# Mutating a minibinder against a bacterial ribonuclease HI family protein

Target, a ribonuclease HI family protein: MTVSAYIDGASRGNPGPASVGVIVRGQSGETLREHGRTLGTATNNVAEYTAFLDALRIAKSLGADEVLVHSDSLLLVEQIAGKYKVKNAALQGLKAQALALMKGFKAVRLVHVRRELNGDADRLANEALDGRRDDQPLPGPASQGLLF

Starting binder, 66 residues: MKKMRKIIVEALVKYDPEEGTAWAFPEIDGVEHSIWYSKEVTKELGFDKLYNEPGGARLTLEVITP

Modelled complex:
């Protein structure tokens, strides 16, 4: 099964109150999941990476073995693909988590999109920051072990 | 009802011999995509034969019209 995800990370202050927004669609364009949650205080780039992790977790929970992720963060796309060096320690840790989650898939595709084409993910991120949505993250293998 | 279309593109492929995985960088409708392939798919597609040198490959991809 192949799904498409659109992701956005938001931060009001950079760092500041931060959130993620993720929408996952099936191959016919049907919405399979809408997801928005707050992160506490974080930078925009941490929020963007966290949105990517959440998209991989959601895609896996839906039974997908391939995922196309759309992001309006060129830095995220190029750093995950190994085209730009990651010097920031927090982002290095998040990238390592992303690569580990990707191993659960047959293929993961990333594409940078213009902000105008990412409006639903932006809406979900802002709904979370405004207190209108607080969806729970789906646990990955490592987070399941940490719960007990 | 949206339709999948198949395209054939040439792309640079970079094989990772330590993980057995690969990245491909096709251009689709004027936009570069970055595709990570698992170890199993990398072997099925023959990308493990690139060793340490990036090489060109012809990919058959399914794409969804926006």
């Amino acid at each position: 099964m192949t799904v498409s995800a659109y992701i956005d990370g938001a931060s009001r202050g950079n760092p500041g109150p931060a959130s993620v927004g993720v929408i996952v669609r099936g191959q016919s364009g049907e919405t399979l999941r809408e997801h928005g949650r707050t992160l506490g205080t974080a930078t925009n780039n941490v929020a963007e990476y966290t949105a990517f992790l959440d998209a991989l977790r959601i895609a896996k929970s839906l039974g997908a073995d391939e995922v196309l992720v759309h992001s309006d963060s060129l830095l995220l796309v190029e750093q995950i693909a190994g085209k730009y060096k990651v010097k920031n320690a927090a982002l290095q840790g998040l990238k390592a988590q992303a690569l580990a989650l990707m191993k659960g898939f047959k293929a993961v595709r990333l594409v940078h999109v213009r902000r105008e084409l990412n409006g639903d993910a932006d809406r979900l991120a802002n709904e979370a920051l405004d207190g209108r949505r607080d969806d729970q993250p789906l646990p990955g293998p490592a987070s399941q072990g940490l719960l007990f | 009802m949206k339709k999948m279309r198949k395209i054939i593109v040439e792309a640079l492929v970079k094989y990772d011999p330590e993980e057995g995985t690969a990245w491909a960088f096709p251009e689709i409708d004027g936009v570069e995509h970055s595709i990570w392939y698992s170890k199993e798919v990398t072997k099925e597609l023959g990308f493990d034969k690139l060793y340490n040198e990036p090489g060109g490959a012809r990919l058959t991809l399914e794409v969804i019209t926006p």

The site centred on the target strand from Ala107 to Val111, which paired with the binder's third strand through backbone hydrogen bonds. Beside it, binder Trp23 rested against the target's Ile80, Ala81, Met102 and Leu110, with the target's Lys83, Lys103 and Lys106 nearby. All structures and outcomes here are model predictions, unverified by experiment.

Each mutant was compared with the working design, the best sequence up to that point. Mutations always refer to the binder.

## Tyr37His + Ser38Ala

Strand residue Tyr37 lay against target Ala107, while Ser38, in the following loop, hydrogen-bonded to the backbone of target Lys106 through both backbone and side chain. The mutant showed greatly reduced predicted binding, with no reliable placement on the target. Losing the serine hydroxyl or the larger ring may have loosened this end of the strand.

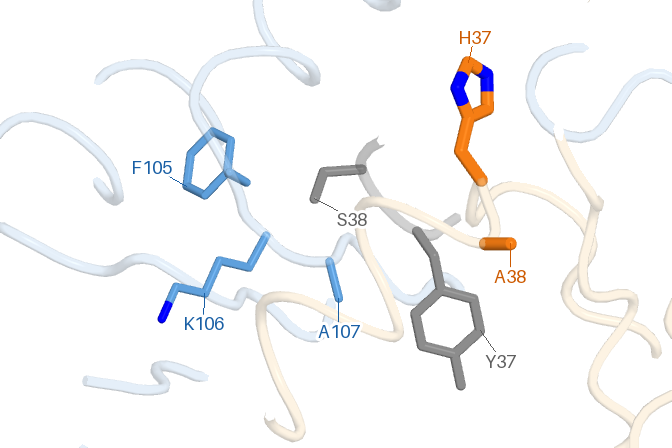
Tyr37His + Ser38Ala superimposed on the earlier design near target Phe105, Lys106 and Ala107, with old side chains gray, new ones orange and target residues blue. In every panel, a dashed line is a polar contact in that particular model; the text counts only contacts that most of the models share.

## Phe25Tyr + Thr65His

Loop residue Phe25 leaned on target Lys83; Thr65, in the fourth strand, had no stable partner. The change seemed to do little in the model. Tyrosine kept the lysine contact and added a hydrogen bond to the backbone of target Ala81, while His65 stayed unengaged.

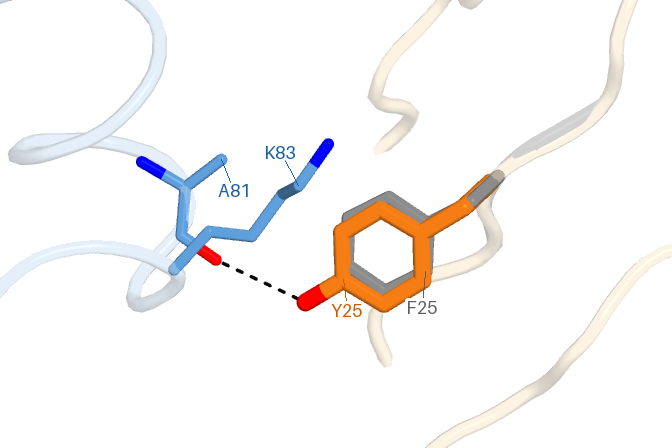
Phe25Tyr beside target Ala81 and Lys83.

## Thr60Ile + Thr65His

Both threonines sat in the fourth strand without lasting target contacts. Carrying these mutations, the binder was predicted to bind like the working design. Neither replacement engaged the target.

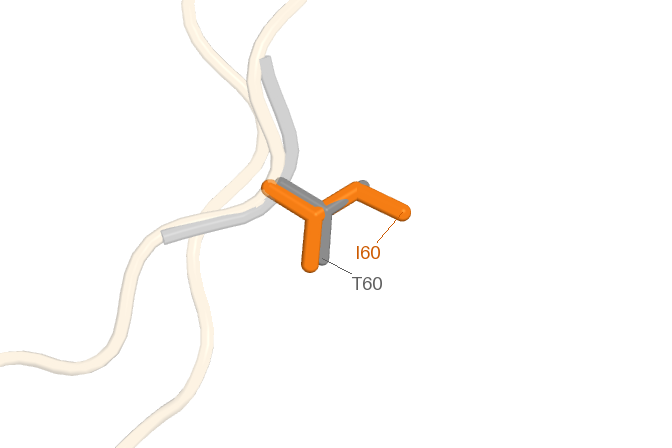
Thr60Ile, with no target residue close enough to draw.

## Phe25Tyr + Ile35Met

Phe25 touched target Lys83, and Ile35, in the pairing strand, lay against target Arg109. Predicted binding fell sharply, and the model could not place the binder with confidence. Since Tyr25 had been tolerated before, suspicion fell on methionine or the combination.

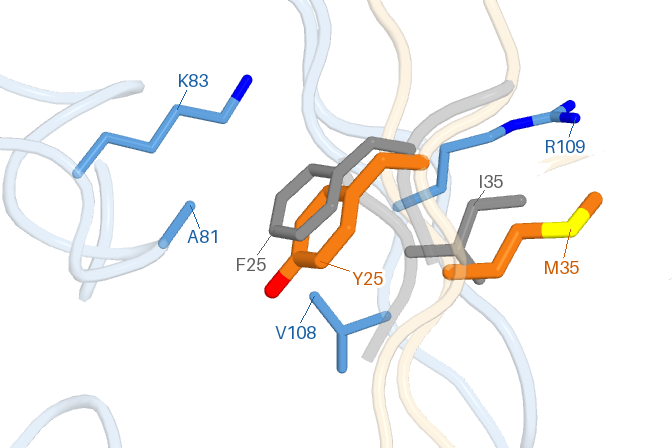
Phe25Tyr + Ile35Met superimposed on the earlier design near target Ala81, Lys83, Val108 and Arg109.

## Ile35Asn + Trp36Gln

Ile35 contacted target Arg109. Its neighbour Trp36 covered the target's Met102, Lys103, Ala107 and Val108, forming a backbone hydrogen bond with the last. The change seemed to hurt badly, leaving no dependable modelled complex. Two polar amides probably could not replace so much nonpolar surface, though their separate effects were unknown.

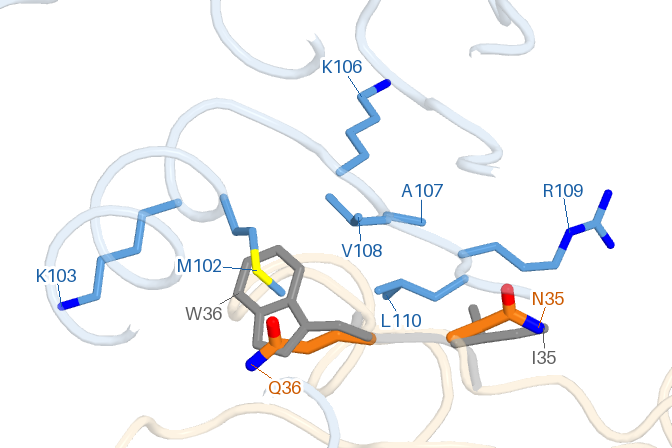
Ile35Asn + Trp36Gln superimposed on the earlier design near target Met102, Lys103 and Lys106 to Leu110.

## Lys2Ser + Ser38Pro

Lys2, near the binder's N-terminus, touched target Ser28, and Ser38 was hydrogen-bonded to target Lys106. This binder was expected to bind far worse than the working design, and its position was uncertain. Proline lacks both a hydroxyl and a backbone NH, which could have disrupted those bonds, but Lys2Ser may also have contributed.

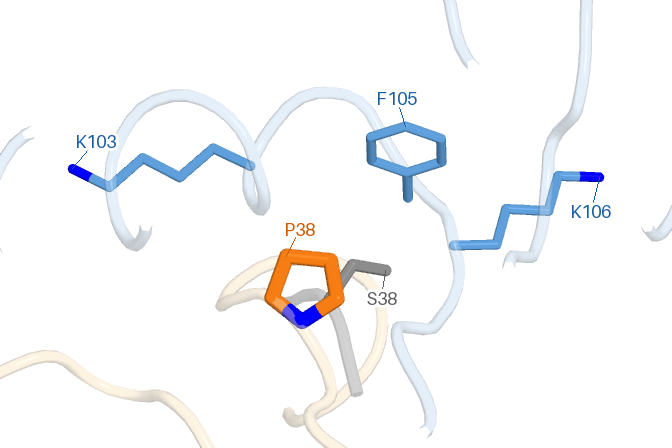
Ser38Pro near target Lys103, Phe105 and Lys106.

## Phe25Lys + Ser38Glu

Phe25 rested on target Lys83, and Ser38 held the backbone of target Lys106. The mutant showed much weaker predicted binding, without a convincing docked structure. Lys25 might have repelled the target lysine, and glutamate could not donate a hydrogen bond as the serine hydroxyl could.

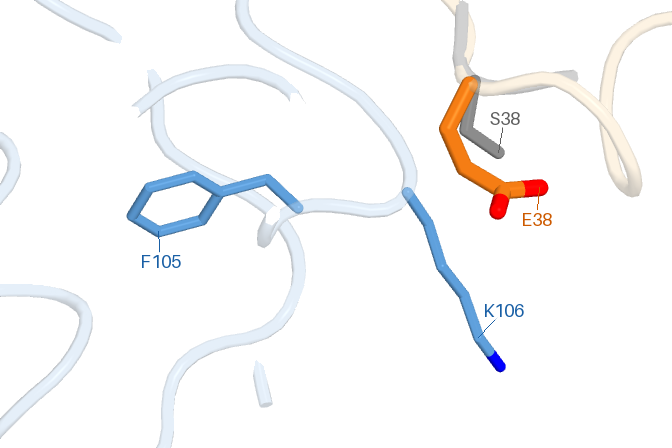
Ser38Glu near target Phe105 and Lys106.

## Phe25Tyr

Here only the loop ring touching target Lys83 was changed. The mutation seemed to make no real difference to predicted binding. Tyrosine again reached the backbone of target Ala81. A surface hydrogen bond often gains little, perhaps because it merely replaces one made with water.

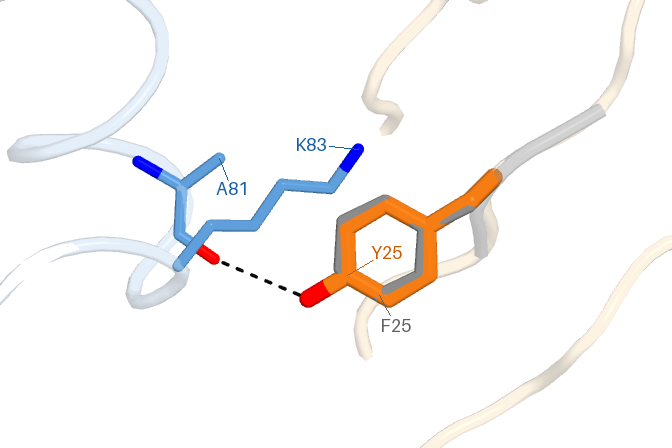
Phe25Tyr with target Ala81 and Lys83.

## Thr65His

Thr65, next to the binder's last residue, had no persistent target contact. With histidine there, the binder was predicted to bind much like the working design. The ring only grazed target Ser4, probably too lightly to matter.

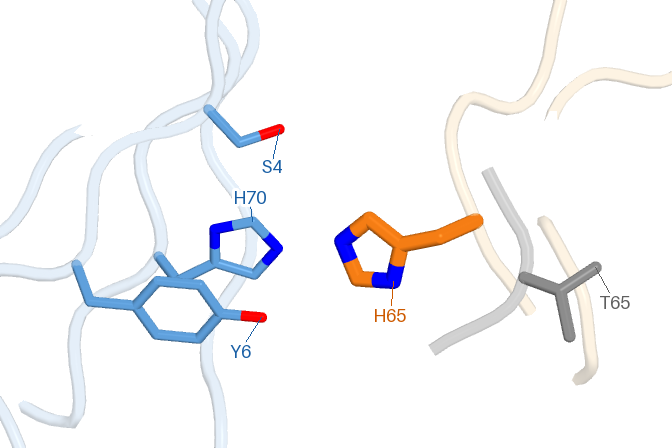
Thr65His near target Ser4, Tyr6 and His70.

## Ile35Met

Ile35 lay against target Arg109 in the paired strand. The mutant showed reduced predicted binding. Methionine kept that contact, and binder Phe25 even gained one with target Ala81, so the contacts did not explain the decline. Beta-branched isoleucine may have supported the strand better, which would also fit the mutant containing Asn35.

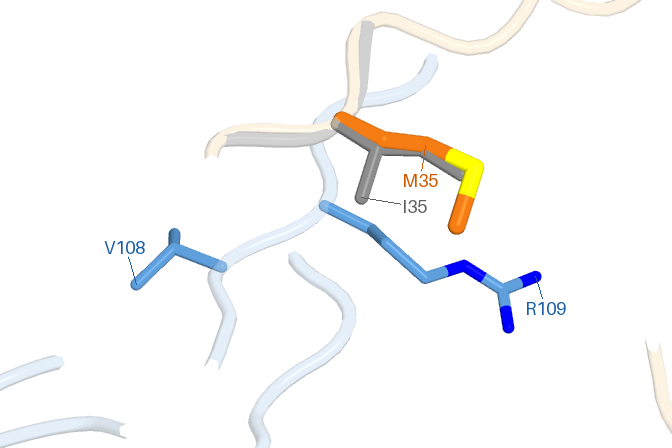
Ile35Met beside target Val108 and Arg109.

## Thr60Ile

Thr60, in the fourth strand, made no steady contact with the target. The change seemed to help greatly in the model, and this mutant became the working design.

Ile60 did not engage the target either, but the interface shifted. Binder Thr65 gained a hydrogen bond to target Arg109 and binder Pro66 met target Leu68, while binder Tyr37 and Ile64 lost their contacts with target Ala107 and Gln27, respectively. Isoleucine may have improved the binder's internal packing and repositioned its last strand. The earlier pairing with Thr65His had brought no gain, suggesting that the benefit depended on Thr65.

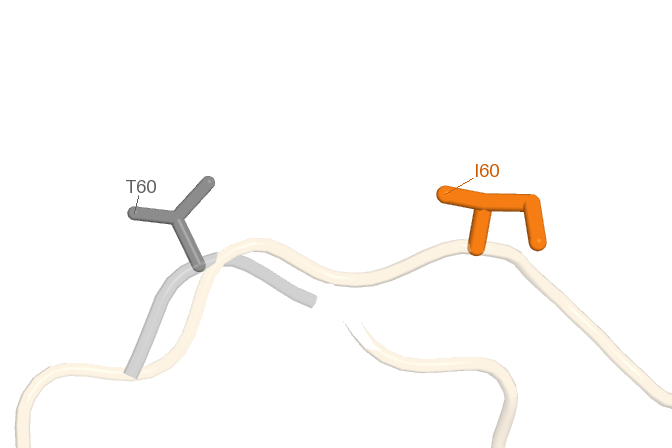
Thr60Ile with the two designs superimposed and no target residue close enough to draw.

## Phe25Ile + Glu32Asp

Phe25 now touched target Ala81 and Lys83, and loop residue Glu32 formed a salt bridge with the same lysine. Carrying both mutations, the binder was predicted to bind far worse than the working design.

Ile25 kept only the lysine contact, and the shorter Asp32 merely brushed the target's Lys83, Leu110 and Val111. Binder Tyr37 regained target Ala107, but binder Thr65 and Pro66 lost their new contacts. Weakening two neighbouring contacts together may have shifted the whole binder.

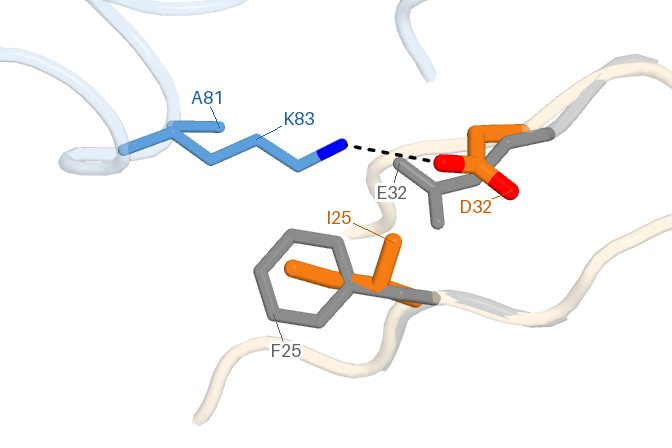
Phe25Ile + Glu32Asp near target Ala81 and Lys83.

## Phe25Tyr + Leu59Arg

Phe25 lay against target Ala81 and Lys83, while Leu59, in the fourth strand, had no stable target partner. The mutant showed improved predicted binding and became the working design, retaining Ile60.

Tyr25 made its hydrogen bond to the Ala81 backbone, and Arg59 had no lasting target contact. Elsewhere, binder Met4 settled against target Gln27 with a backbone hydrogen bond, and binder His33 hydrogen-bonded to target Arg109. Tyr25 had been neutral in the starting sequence, so an indirect effect of Arg59 was plausible, but it was never tested alone.

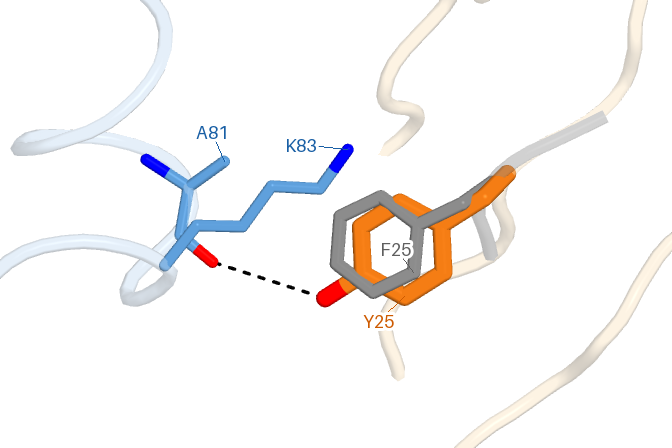
Phe25Tyr next to target Ala81 and Lys83.

## Ser34His + Pro66His

Strand residue Ser34 made a backbone hydrogen bond with target Leu110, and terminal Pro66 touched target Leu68. The change seemed to do little to predicted binding.

His34 kept the backbone bond, contacted the target's Val77, Glu78, Ala81 and Lys83, and hydrogen-bonded to Glu78. His66 hydrogen-bonded to target Ser4, and binder Met4 reached target Leu68. However, binder Tyr25 lost its hydrogen bond and binder Glu32 came close to the like-charged target Glu78. Gains and costs may have cancelled.

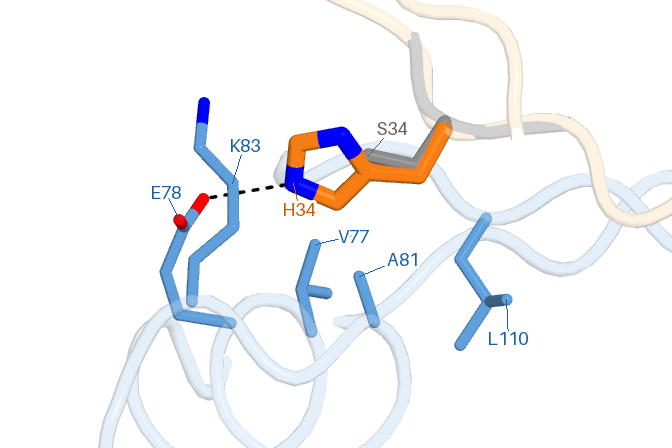
Ser34His among target Val77, Glu78, Ala81, Lys83 and Leu110.

## Ile28Leu

Ile28, in a binder loop, only skimmed target Arg109. With leucine there, the binder was expected to bind worse than the working design. Leu28 skimmed the arginine too, but binder Val63 lost contact with it and binder Ile64 left target Thr2. The different branching probably disturbed the seating of the fourth strand.

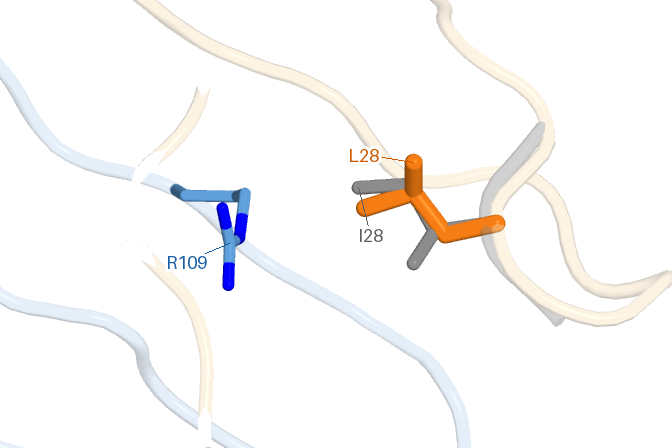
Ile28Leu near target Arg109.

## Glu19Pro

Loop residue Glu19 formed a salt bridge with target Lys103. The mutant showed essentially unchanged predicted binding. Proline had no steady target contact, while binder Met1 picked up target Ser28. The bridge probably contributed little, as is common for exposed charge pairs.

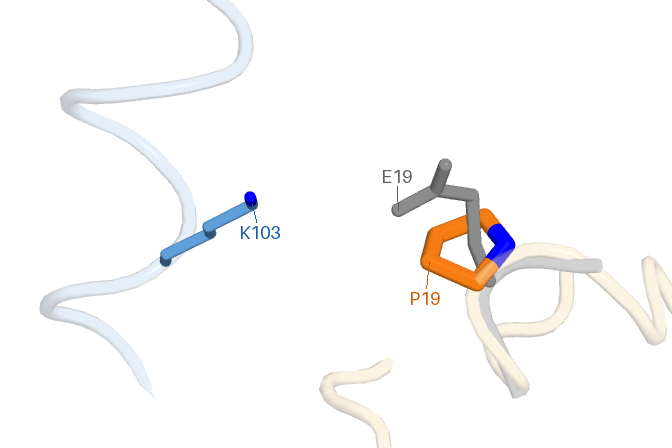
Glu19Pro near target Lys103.

## Glu32Pro

Glu32 paired its charge with target Lys83. The change seemed about neutral in the model, although proline lost the bridge and only brushed target Val111. This suggested that the earlier decline with Phe25Ile + Glu32Asp involved more than a missing salt bridge.

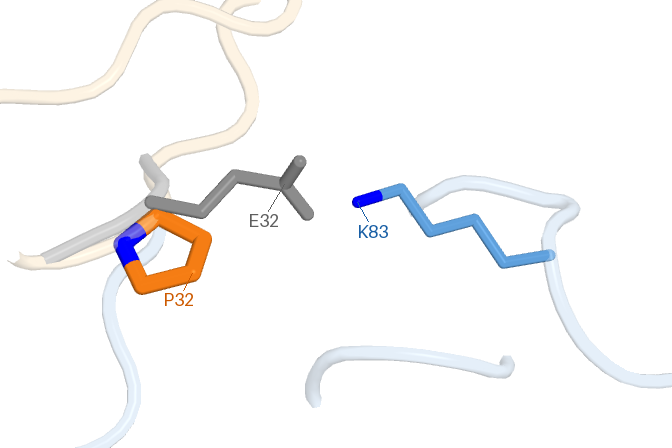
Glu32Pro near target Lys83.

## Tyr25Leu

Tyr25 rested on target Lys83 and hydrogen-bonded to the backbone of target Ala81. Carrying leucine, the binder was predicted to bind like the working design. Leu25 kept the lysine contact without the hydrogen bond, and binder Ser34 gained a hydrogen bond to that lysine. Neither ring nor hydroxyl appeared essential in this background.

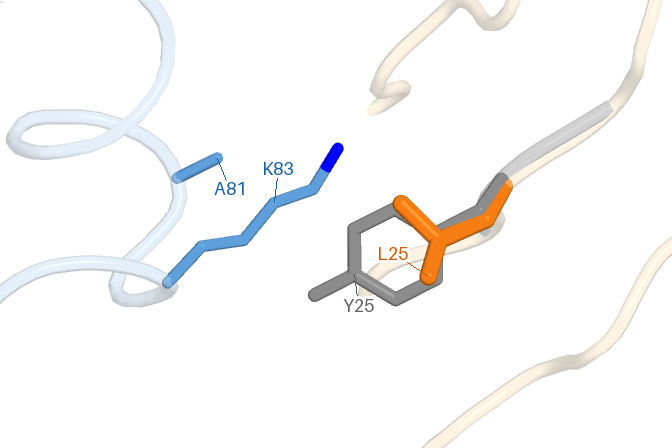
Tyr25Leu beside target Ala81 and Lys83.

## Val41Ile

Val41, in the binder's helix, lay against target Lys106. The mutant showed little change in predicted binding. Isoleucine made the same contact, and its extra carbon apparently added nothing useful.

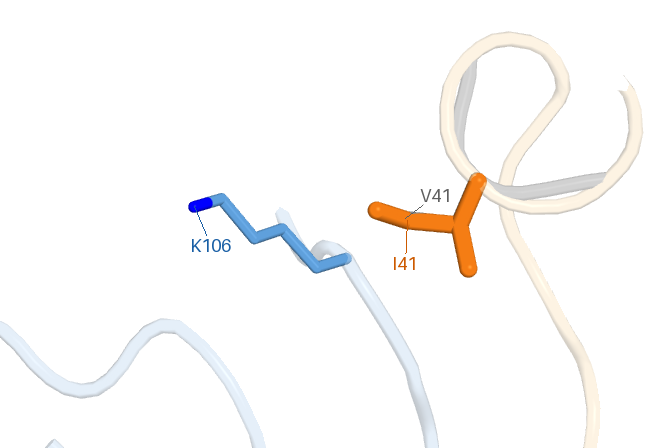
Val41Ile beside target Lys106.

## The resulting design

The best design overall carried Phe25Tyr + Leu59Arg + Thr60Ile. It had a confidently modelled interface and was predicted to bind far better than the starting binder.

Final sequence: MKKMRKIIVEALVKYDPEEGTAWAYPEIDGVEHSIWYSKEVTKELGFDKLYNEPGGARRILEVITP

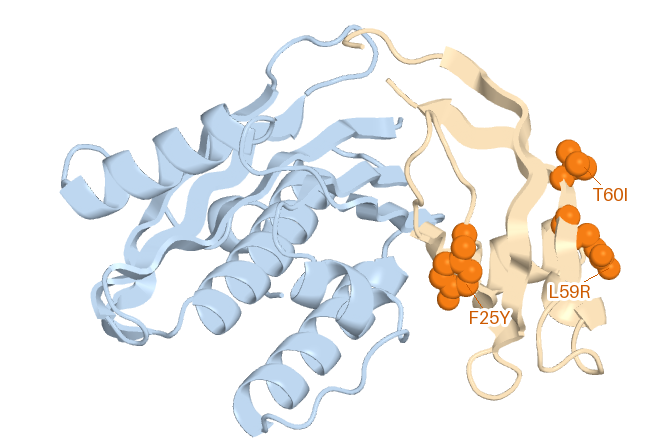
The whole final complex, with the target pale blue, the binder pale orange and side chains that differ from the start as orange spheres.

## What the target wants from a binder

The predictions favored a binder strand paired with the target backbone, with Ser34, Trp36 and Ser38 bonded to target Leu110, Val108 and Lys106, respectively. They favored beta-branched Ile35 against target Arg109 and the small hydroxyl side chain at 38. Large aromatics at 23 and 36 covered the nonpolar patch around target Met102, although Trp23 was never varied. Every mutant altering positions 35 to 38 fared worse, mostly in pairs that obscured individual effects.

Support from behind the interface also appeared to matter. The model preferred Ile60 with Thr65 available to bond to target Arg109, isoleucine over leucine at 28, and Arg59 in combination with Tyr25. Position 25 accepted phenylalanine, tyrosine or leucine against target Lys83, whereas lysine and isoleucine appeared only in poorly performing double mutants. Either salt bridge could be dropped on its own.

On these predictions, the changes to avoid were polar replacements for Ile35 and Trp36 together, methionine at 35, and substitutions that disturb the Ser38 loop or unseat the fourth strand.